Mutational analysis of a nanobody against a Methanimicrococcus transcriptional regulator

The target is a transcriptional regulator from Methanimicrococcus, or possibly one domain of it. Its site consists mainly of a helix near the C terminus, together with the nearby N terminus.

Target sequence: MEELAGFVNGSVNRRKVLEILESKGATEPKRVAKIARLIPSATNKILQELEENGLVQKTADGKVELSADGKIIIDYTRAL

Starting nanobody (VHH), numbered sequentially rather than by an antibody scheme: EVQLVESGGGLVQAGGSLRLSCVASGISVEGRGMAWYRQPPGNERDWVATIGEKIIMYADSVKGRFTVSRDNAKNTLYLQMNSLEPEDTATYYCWDYDTKIWGQGTLVTVSS

Folding the sequences together gives this model.
């Protein structure tokens, strides 16, 4: 658990992406990159890392969203 | 409309056990991020336990004594409380991470 919190809080960009998805809901990766002011390739790598850690998931229409665990973690790390 | 209704609170002696229930309507509890909080008399709400898809977390003060779980068929979240102490006396609330809805609370009183 603390390792996952460190994974999130140890990267400004990982936290930024999670916050965008918390605010916007299911969002296209290109739109996430634009809001985060990141290049698309960096955003896709961040999203892949987040998905591998169970914090985001893909929707059937190609968007990404927070998983249940993603919602928990962003709330948990905000309280730290 | 989403509602969370807690029950199972009551008076119990120190060292005893109690199971709280949180029945959800308007949402499914399956795979959902939900939590238990408690508010001791005259104090602020404190986090107790969280259950998600793969995440299960406990506050240090309850770790090893409390277990959060759910029954998807009954659409219900549980808090099993063992080895209760007078310091566990509080109103216990169920909370949903997605909608940010609270239940009404159920009072647990632990006597010495």
């Amino acid at each position: 658990m603390e390792e996952l919190a460190g994974f999130v809080n140890g990267s400004v960009n990982r936290r930024k992406v999670l916050e965008i998805l918390e605010s916007k809901g299911a969002t296209e990766p290109k739109r996430v990159a634009k809001i985060a002011r990141l290049i698309p390739s960096a955003t896709n790598k961040i999203l892949q890392e987040l998905e591998e850690n169970g914090l985001v998931q893909k929707t059937a229409d190609g968007k990404v969203e927070l998983s249940a665990d993603g919602k928990i973690i962003i709330d948990y790390t905000r309280a730290l | 409309e989403v509602q969370l209704v807690e029950s199972g609170g009551g008076l119990v002696q120190a060292g005893g056990s109690l199971r709280l229930s949180c029945v959800a309507s308007g949402i499914s509890v399956e795979g959902r991020g939900m939590a238990w909080y408690r508010q001791p008399p005259g104090n602020e709400r404190d986090w107790v336990a969280t259950i998600g898809e793969k995440i299960i977390m406990y506050a240090d003060s309850v770790k090893g004594r409390f277990t959060v779980s759910r029954d998807n068929a009954k659409n219900t979240l549980y808090l099993q409380m063992n080895s209760l102490e007078p310091e566990d006396t509080a109103t216990y609330y169920c909370w949903d991470y997605d909608t940010k809805i609270w239940g009404q609370g159920t009072l647990v009183t632990v006597s010495s």

In the binder's CDR2 loop, Glu53 and Lys54 make backbone hydrogen bonds to target Asp69, while Thr50, Ile55 and Met57 cover a patch including target Met1, Ile72 and Tyr76. In CDR3, Tyr97 rests against the helix and Asp98 forms a salt bridge with target Lys71. All structures and binding effects here are computed, and none has been tested experimentally. Each trial mutates the best design so far, called the template.

1. I55L alters a CDR2 residue that touches target Met1, Asp69, Ile72 and Ile73. My prediction is that it leaves binding about unchanged. Leucine gains a backbone hydrogen bond to Asp69 but loses Met1, changes that may cancel. The starting design remains the template.

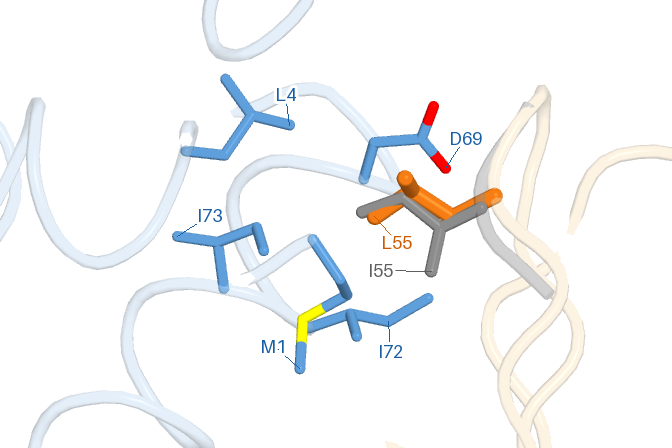
I55L, with the old side chain gray, the new one orange, and target Met1, Leu4, Asp69, Ile72 and Ile73 blue. Dashes in these pictures mark polar contacts in a single prediction; some don't hold up in repeat predictions, and the text doesn't count them.

2. G31N and E53N change Gly31 in CDR1, which grazes target Ala68, and Glu53, whose backbone bonds to target Asp69. The pair appears to improve predicted binding and enters the template. Both contacts persist, although binder Ile55 loses target Ile73. Removing a negative charge beside Asp69 may help, but neither mutation is tested alone.

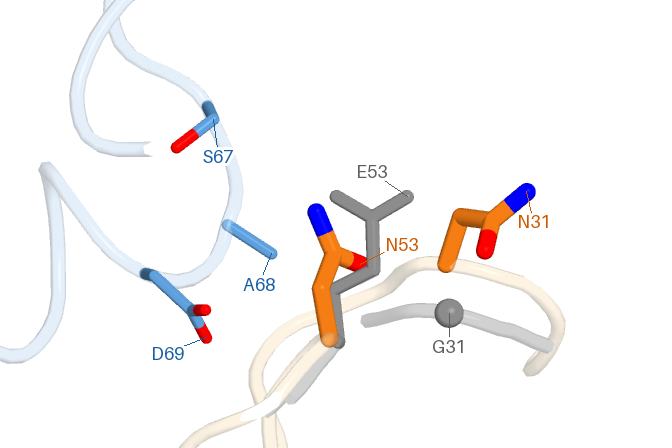
G31N and E53N with target Ser67, Ala68 and Asp69.

3. G52R and Y97W replace Gly52 in CDR2, lightly touching target Ala68, Asp69 and Ile72, and Tyr97, lying against target Ile72 and Asp75. My read of the prediction is probably a large loss in affinity. The variant cannot be placed reliably on the target, so its contacts are unknown. Either larger side chain might crowd the helix.

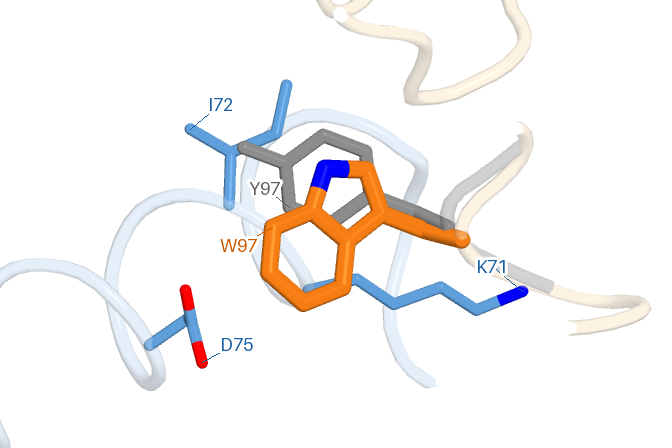
Y97W laid onto the earlier design's pose, with target Lys71, Ile72 and Asp75.

4. Y97Q changes only the tyrosine against target Ile72 and Asp75. By the model's reckoning, this variant is a stronger binder than the template, which it replaces. Gln97 hydrogen-bonds to Asp75, suggesting that an amide suits this carboxylate better than the ring's packing does.

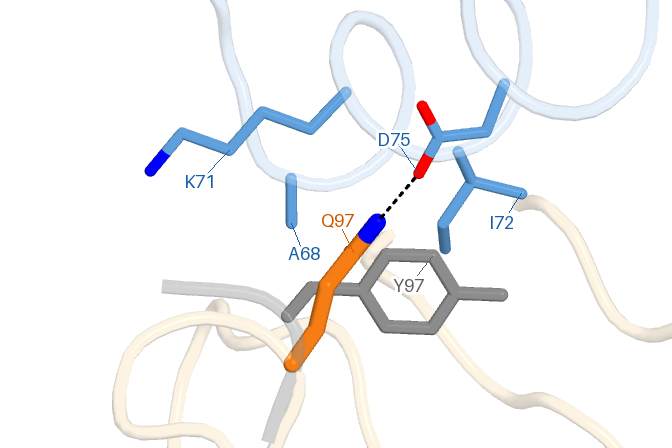
Y97Q with target Ala68, Lys71, Ile72 and Asp75.

5. R32F replaces a CDR1 arginine that only brushes target Ala68. When it is introduced into the template, predicted binding is greatly weakened. Phenylalanine touches Ala68 just as lightly, and binder Asn53 gains hydrogen bonds to the backbone of target Ala68 and Asp69. These contacts do not explain the loss.

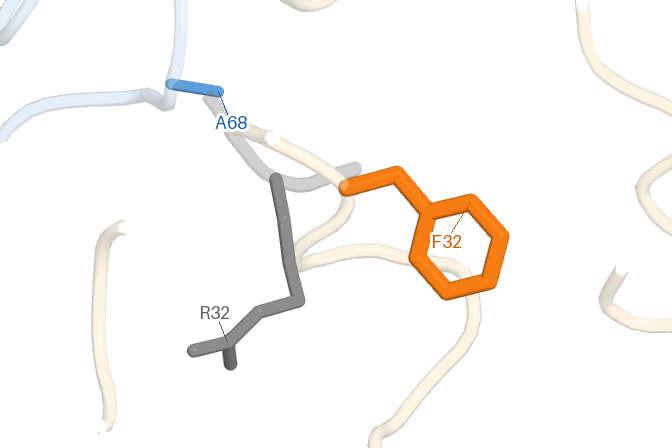
R32F with target Ala68.

6. G52S and K54R alter the glycine skimming target Ala68, Asp69 and Ile72, and the lysine whose backbone bonds to Asp69. I expect the pair to weaken binding greatly. Ser52 presses against Ala68 and hydrogen-bonds to Asp69, while Arg54 keeps the backbone bond. A side chain at 52 may strain the loop, though arginine could also contribute.

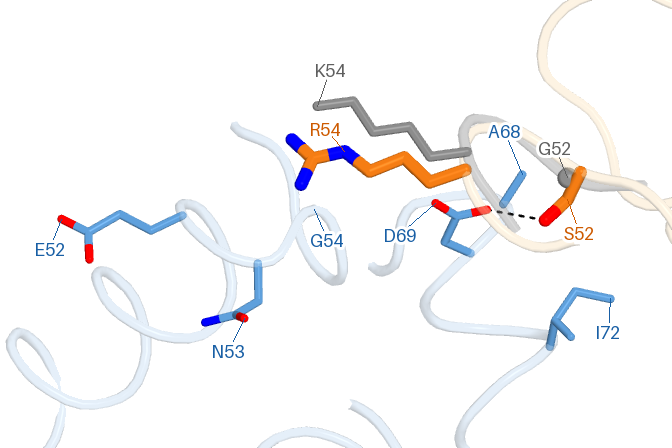
G52S and K54R with target residues including Ala68, Asp69 and Ile72.

7. N53Y replaces an asparagine that now lies against target Asp69 as well as bonding to it through the backbone. The mutation appears to impair modelled binding. Tyrosine keeps both contacts and reaches target Gly54, but binder Met57 loses target Tyr76. The ring may shift the binder at the expense of packing elsewhere.

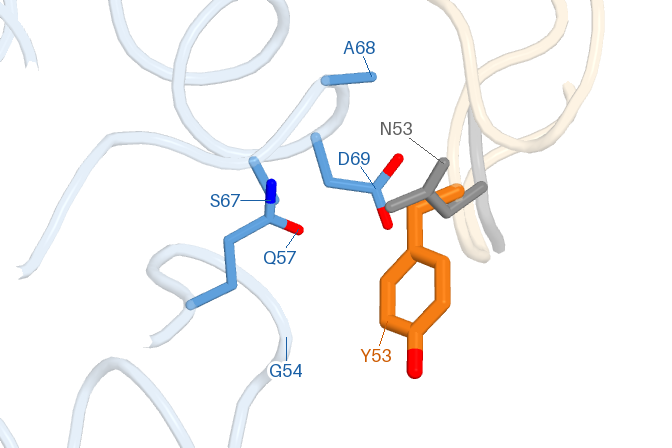
N53Y with target Gly54, Gln57, Ser67, Ala68 and Asp69.

8. I55F replaces an isoleucine that, in this template, contacts target Met1, Leu4, Asp69, Ile72 and Ile73 and makes a backbone bond to Asp69. I read the prediction as a probable loss in affinity. Phenylalanine retains all of these and adds target Leu55. Contacts alone do not explain the loss, though a rigid ring may fit less comfortably than an aliphatic chain.

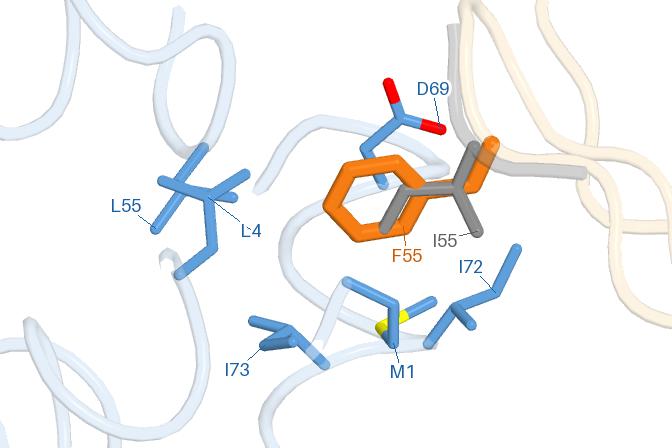
I55F with target Met1, Leu4, Leu55, Asp69, Ile72 and Ile73.

9. I51F changes a CDR2 residue that scarcely reaches target Ile72. By the model's reckoning, the variant binds more weakly than the template. Phe51 remains just as peripheral, so the cost may lie in the nanobody's own packing.

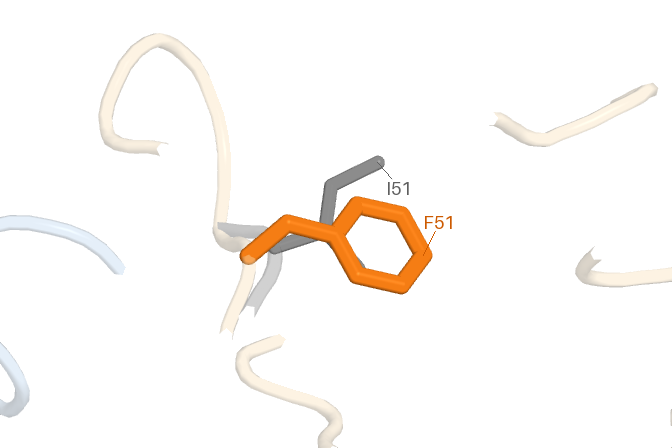
I51F, with no target residue close enough to be drawn.

10. G52A adds a methyl group where glycine grazes target Ala68, Asp69 and Ile72. When it is introduced, computed binding is weakened. Alanine sits against Ala68 and Asp69. As with the serine and arginine variants, the loop may need glycine's small size or backbone freedom.

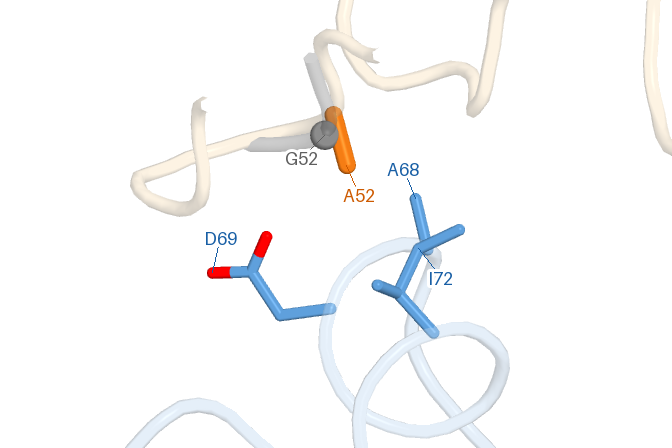
G52A with target Ala68, Asp69 and Ile72.

11. K54E reverses the charge of a residue whose backbone bonds to target Asp69. My guess from the model is that binding stays essentially unchanged, and the template keeps lysine. Glutamate preserves the bond, which suggests that the main chain matters more here than the side chain.

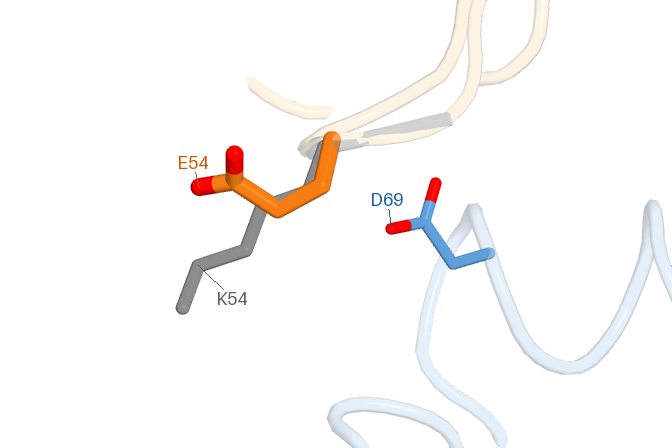
K54E with target Asp69.

12. N31K and I55K replace Asn31, in slight contact with target Ala68, and Ile55, seated among target Met1, Leu4, Asp69, Ile72 and Ile73. The pair appears to impair predicted binding severely. No dependable pose emerges. Burying a charge in the largely hydrophobic patch is a plausible cause, but the two mutations are not separated.

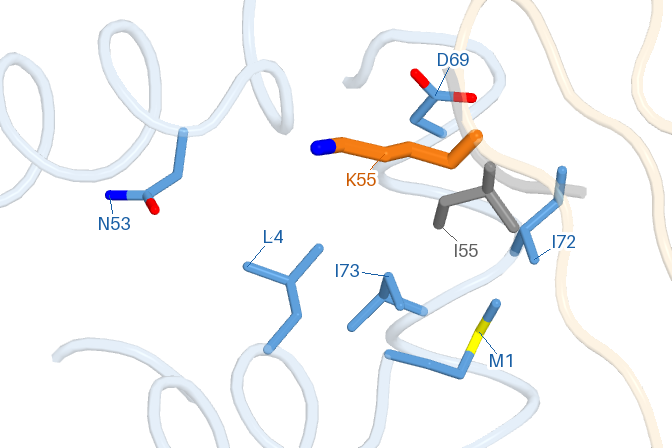
I55K with target residues including Met1, Leu4, Asp69, Ile72 and Ile73.

13. G33Y replaces a CDR1 glycine that just reaches target Ala68 and Ile72. My read of the model is probably a gain in affinity, and the mutation joins the template. Tyr33 lies across target Ala68, Lys71, Ile72 and Asp75 and hydrogen-bonds to Asp75. The ring seems to fill vacant space along the helix while offering the carboxylate a polar partner.

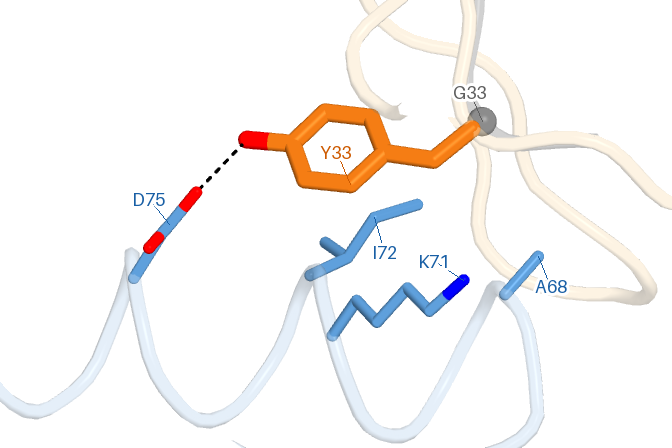
G33Y with target Ala68, Lys71, Ile72 and Asp75.

14. I55F is tried in the new template, where isoleucine touches target Met1, Leu4, Asp69 and Ile72. By the model's reckoning, the variant is a much weaker binder. Phenylalanine adds target Leu55 and Ile73, but binder Tyr33 loses target Ala68. The extra bulk may disturb the seating of CDR1.

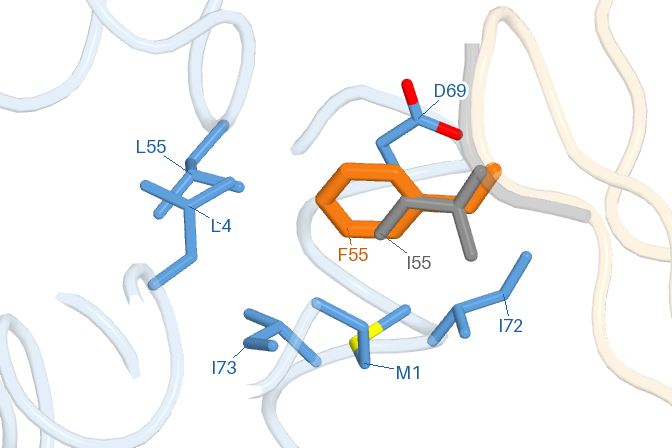
I55F among target Met1, Leu4, Leu55, Asp69, Ile72 and Ile73.

15. Y33A and D98S shorten the tyrosine spanning the helix and the aspartate paired with target Lys71. When both are introduced, predicted binding is weakened. Ala33 keeps only target Ala68 and Ile72, Ser98 hydrogen-bonds to Lys71, and binder Gln97 regains a bond to target Asp75 that the template now lacks. These bonds presumably cannot offset the combined loss of ring and salt bridge.

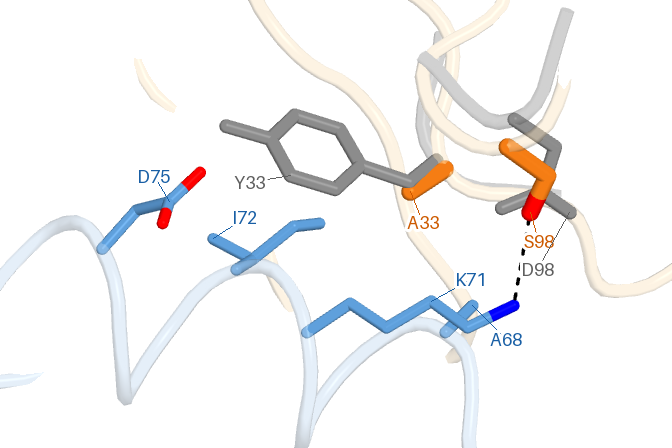
Y33A and D98S with target Ala68, Lys71, Ile72 and Asp75.

16. Y33K and M57Y replace the tyrosine bonded to target Asp75 and the methionine against target Met1 and Tyr76. My prediction is that they weaken binding greatly. Lys33 forms a salt bridge with Asp75 but loses target Ala68. Tyr57 adds target Ile72, and binder Ile55 regains target Ile73. Lost ring packing at 33 or crowding at 57 could be responsible.

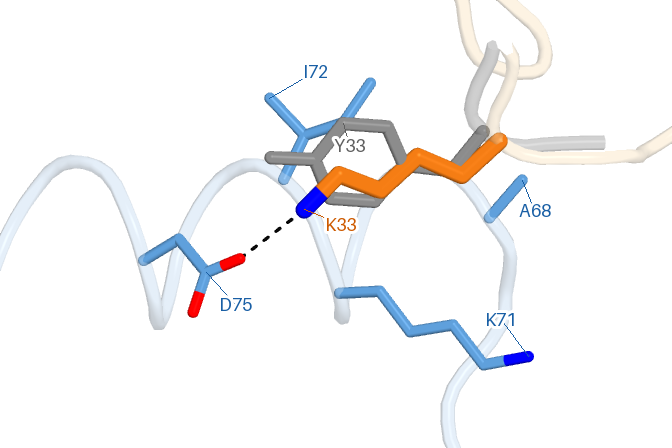
Y33K with target Ala68, Lys71, Ile72 and Asp75.

17. Y33R changes only the tyrosine covering target Ala68, Lys71, Ile72 and Asp75. It appears to impair modelled binding severely. Arginine contacts Lys71 and Ile72, bonds to the Lys71 backbone and forms a salt bridge with Asp75, but leaves Ala68. Charge pairing from a flexible chain seems a poor substitute for the ring's broad surface.

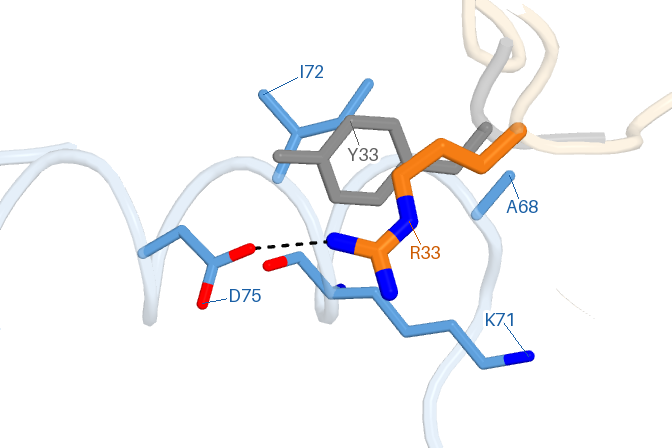
Y33R with target Ala68, Lys71, Ile72 and Asp75.

18. Y33A and N53Q alter that same tyrosine and the asparagine against target Asp69. I read the prediction as probably a large loss in affinity. Ala33 retains target Ala68 and Ile72, and binder Gln97 again bonds to target Asp75. Gln53 keeps the backbone bond to Asp69 without the packing. Reduced packing in both loops may account for the result.

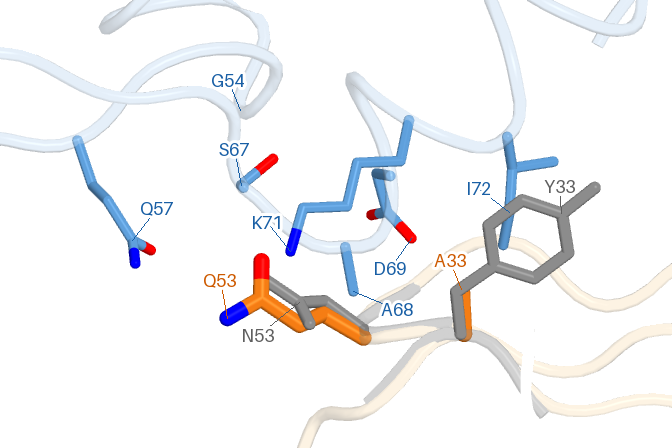
Y33A and N53Q with target residues including Ala68, Asp69, Lys71 and Ile72.

The best design carries G31N, G33Y, E53N and Y97Q. Its interface is modelled with confidence, and it is predicted to bind far better than the start.

Final sequence: EVQLVESGGGLVQAGGSLRLSCVASGISVENRYMAWYRQPPGNERDWVATIGNKIIMYADSVKGRFTVSRDNAKNTLYLQMNSLEPEDTATYYCWDQDTKIWGQGTLVTVSS

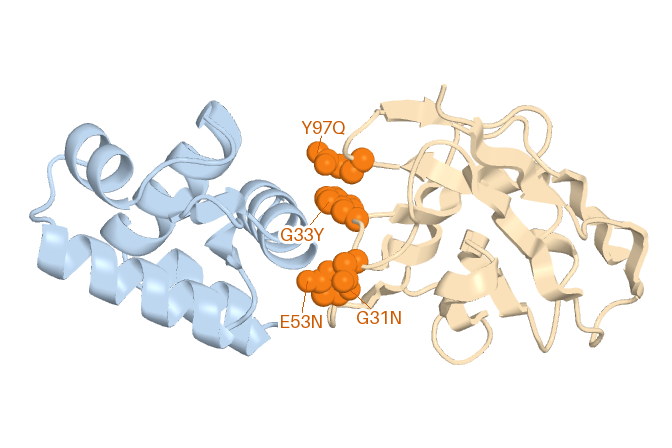
The final complex, with the target pale blue, the binder pale orange and the mutated side chains as orange spheres.

Against this target, the predictions favor a binder that covers the hydrophobic surface around target Ile72 and supplies partners for the neighboring charges. Binder Tyr33 spans the helix and bonds to target Asp75, while binder Asp98 pairs with target Lys71. In CDR2, Thr50, Met57 and an aliphatic residue at 55 (isoleucine, or leucine in the starting design) provide the packing. The backbone of binder residues 53 to 55 holds target Asp69, with asparagine preferred at 53 and either charge tolerated at 54. At binder position 97, glutamine is favored over tyrosine, although its bond to target Asp75 is absent from the final interface.

The predictions also favor keeping binder Arg32, Ile51 and Gly52, despite their slight contacts. They disfavor aromatic rings at binder positions 53 and 55 and a positive side chain in place of Tyr33, even where these create new contacts.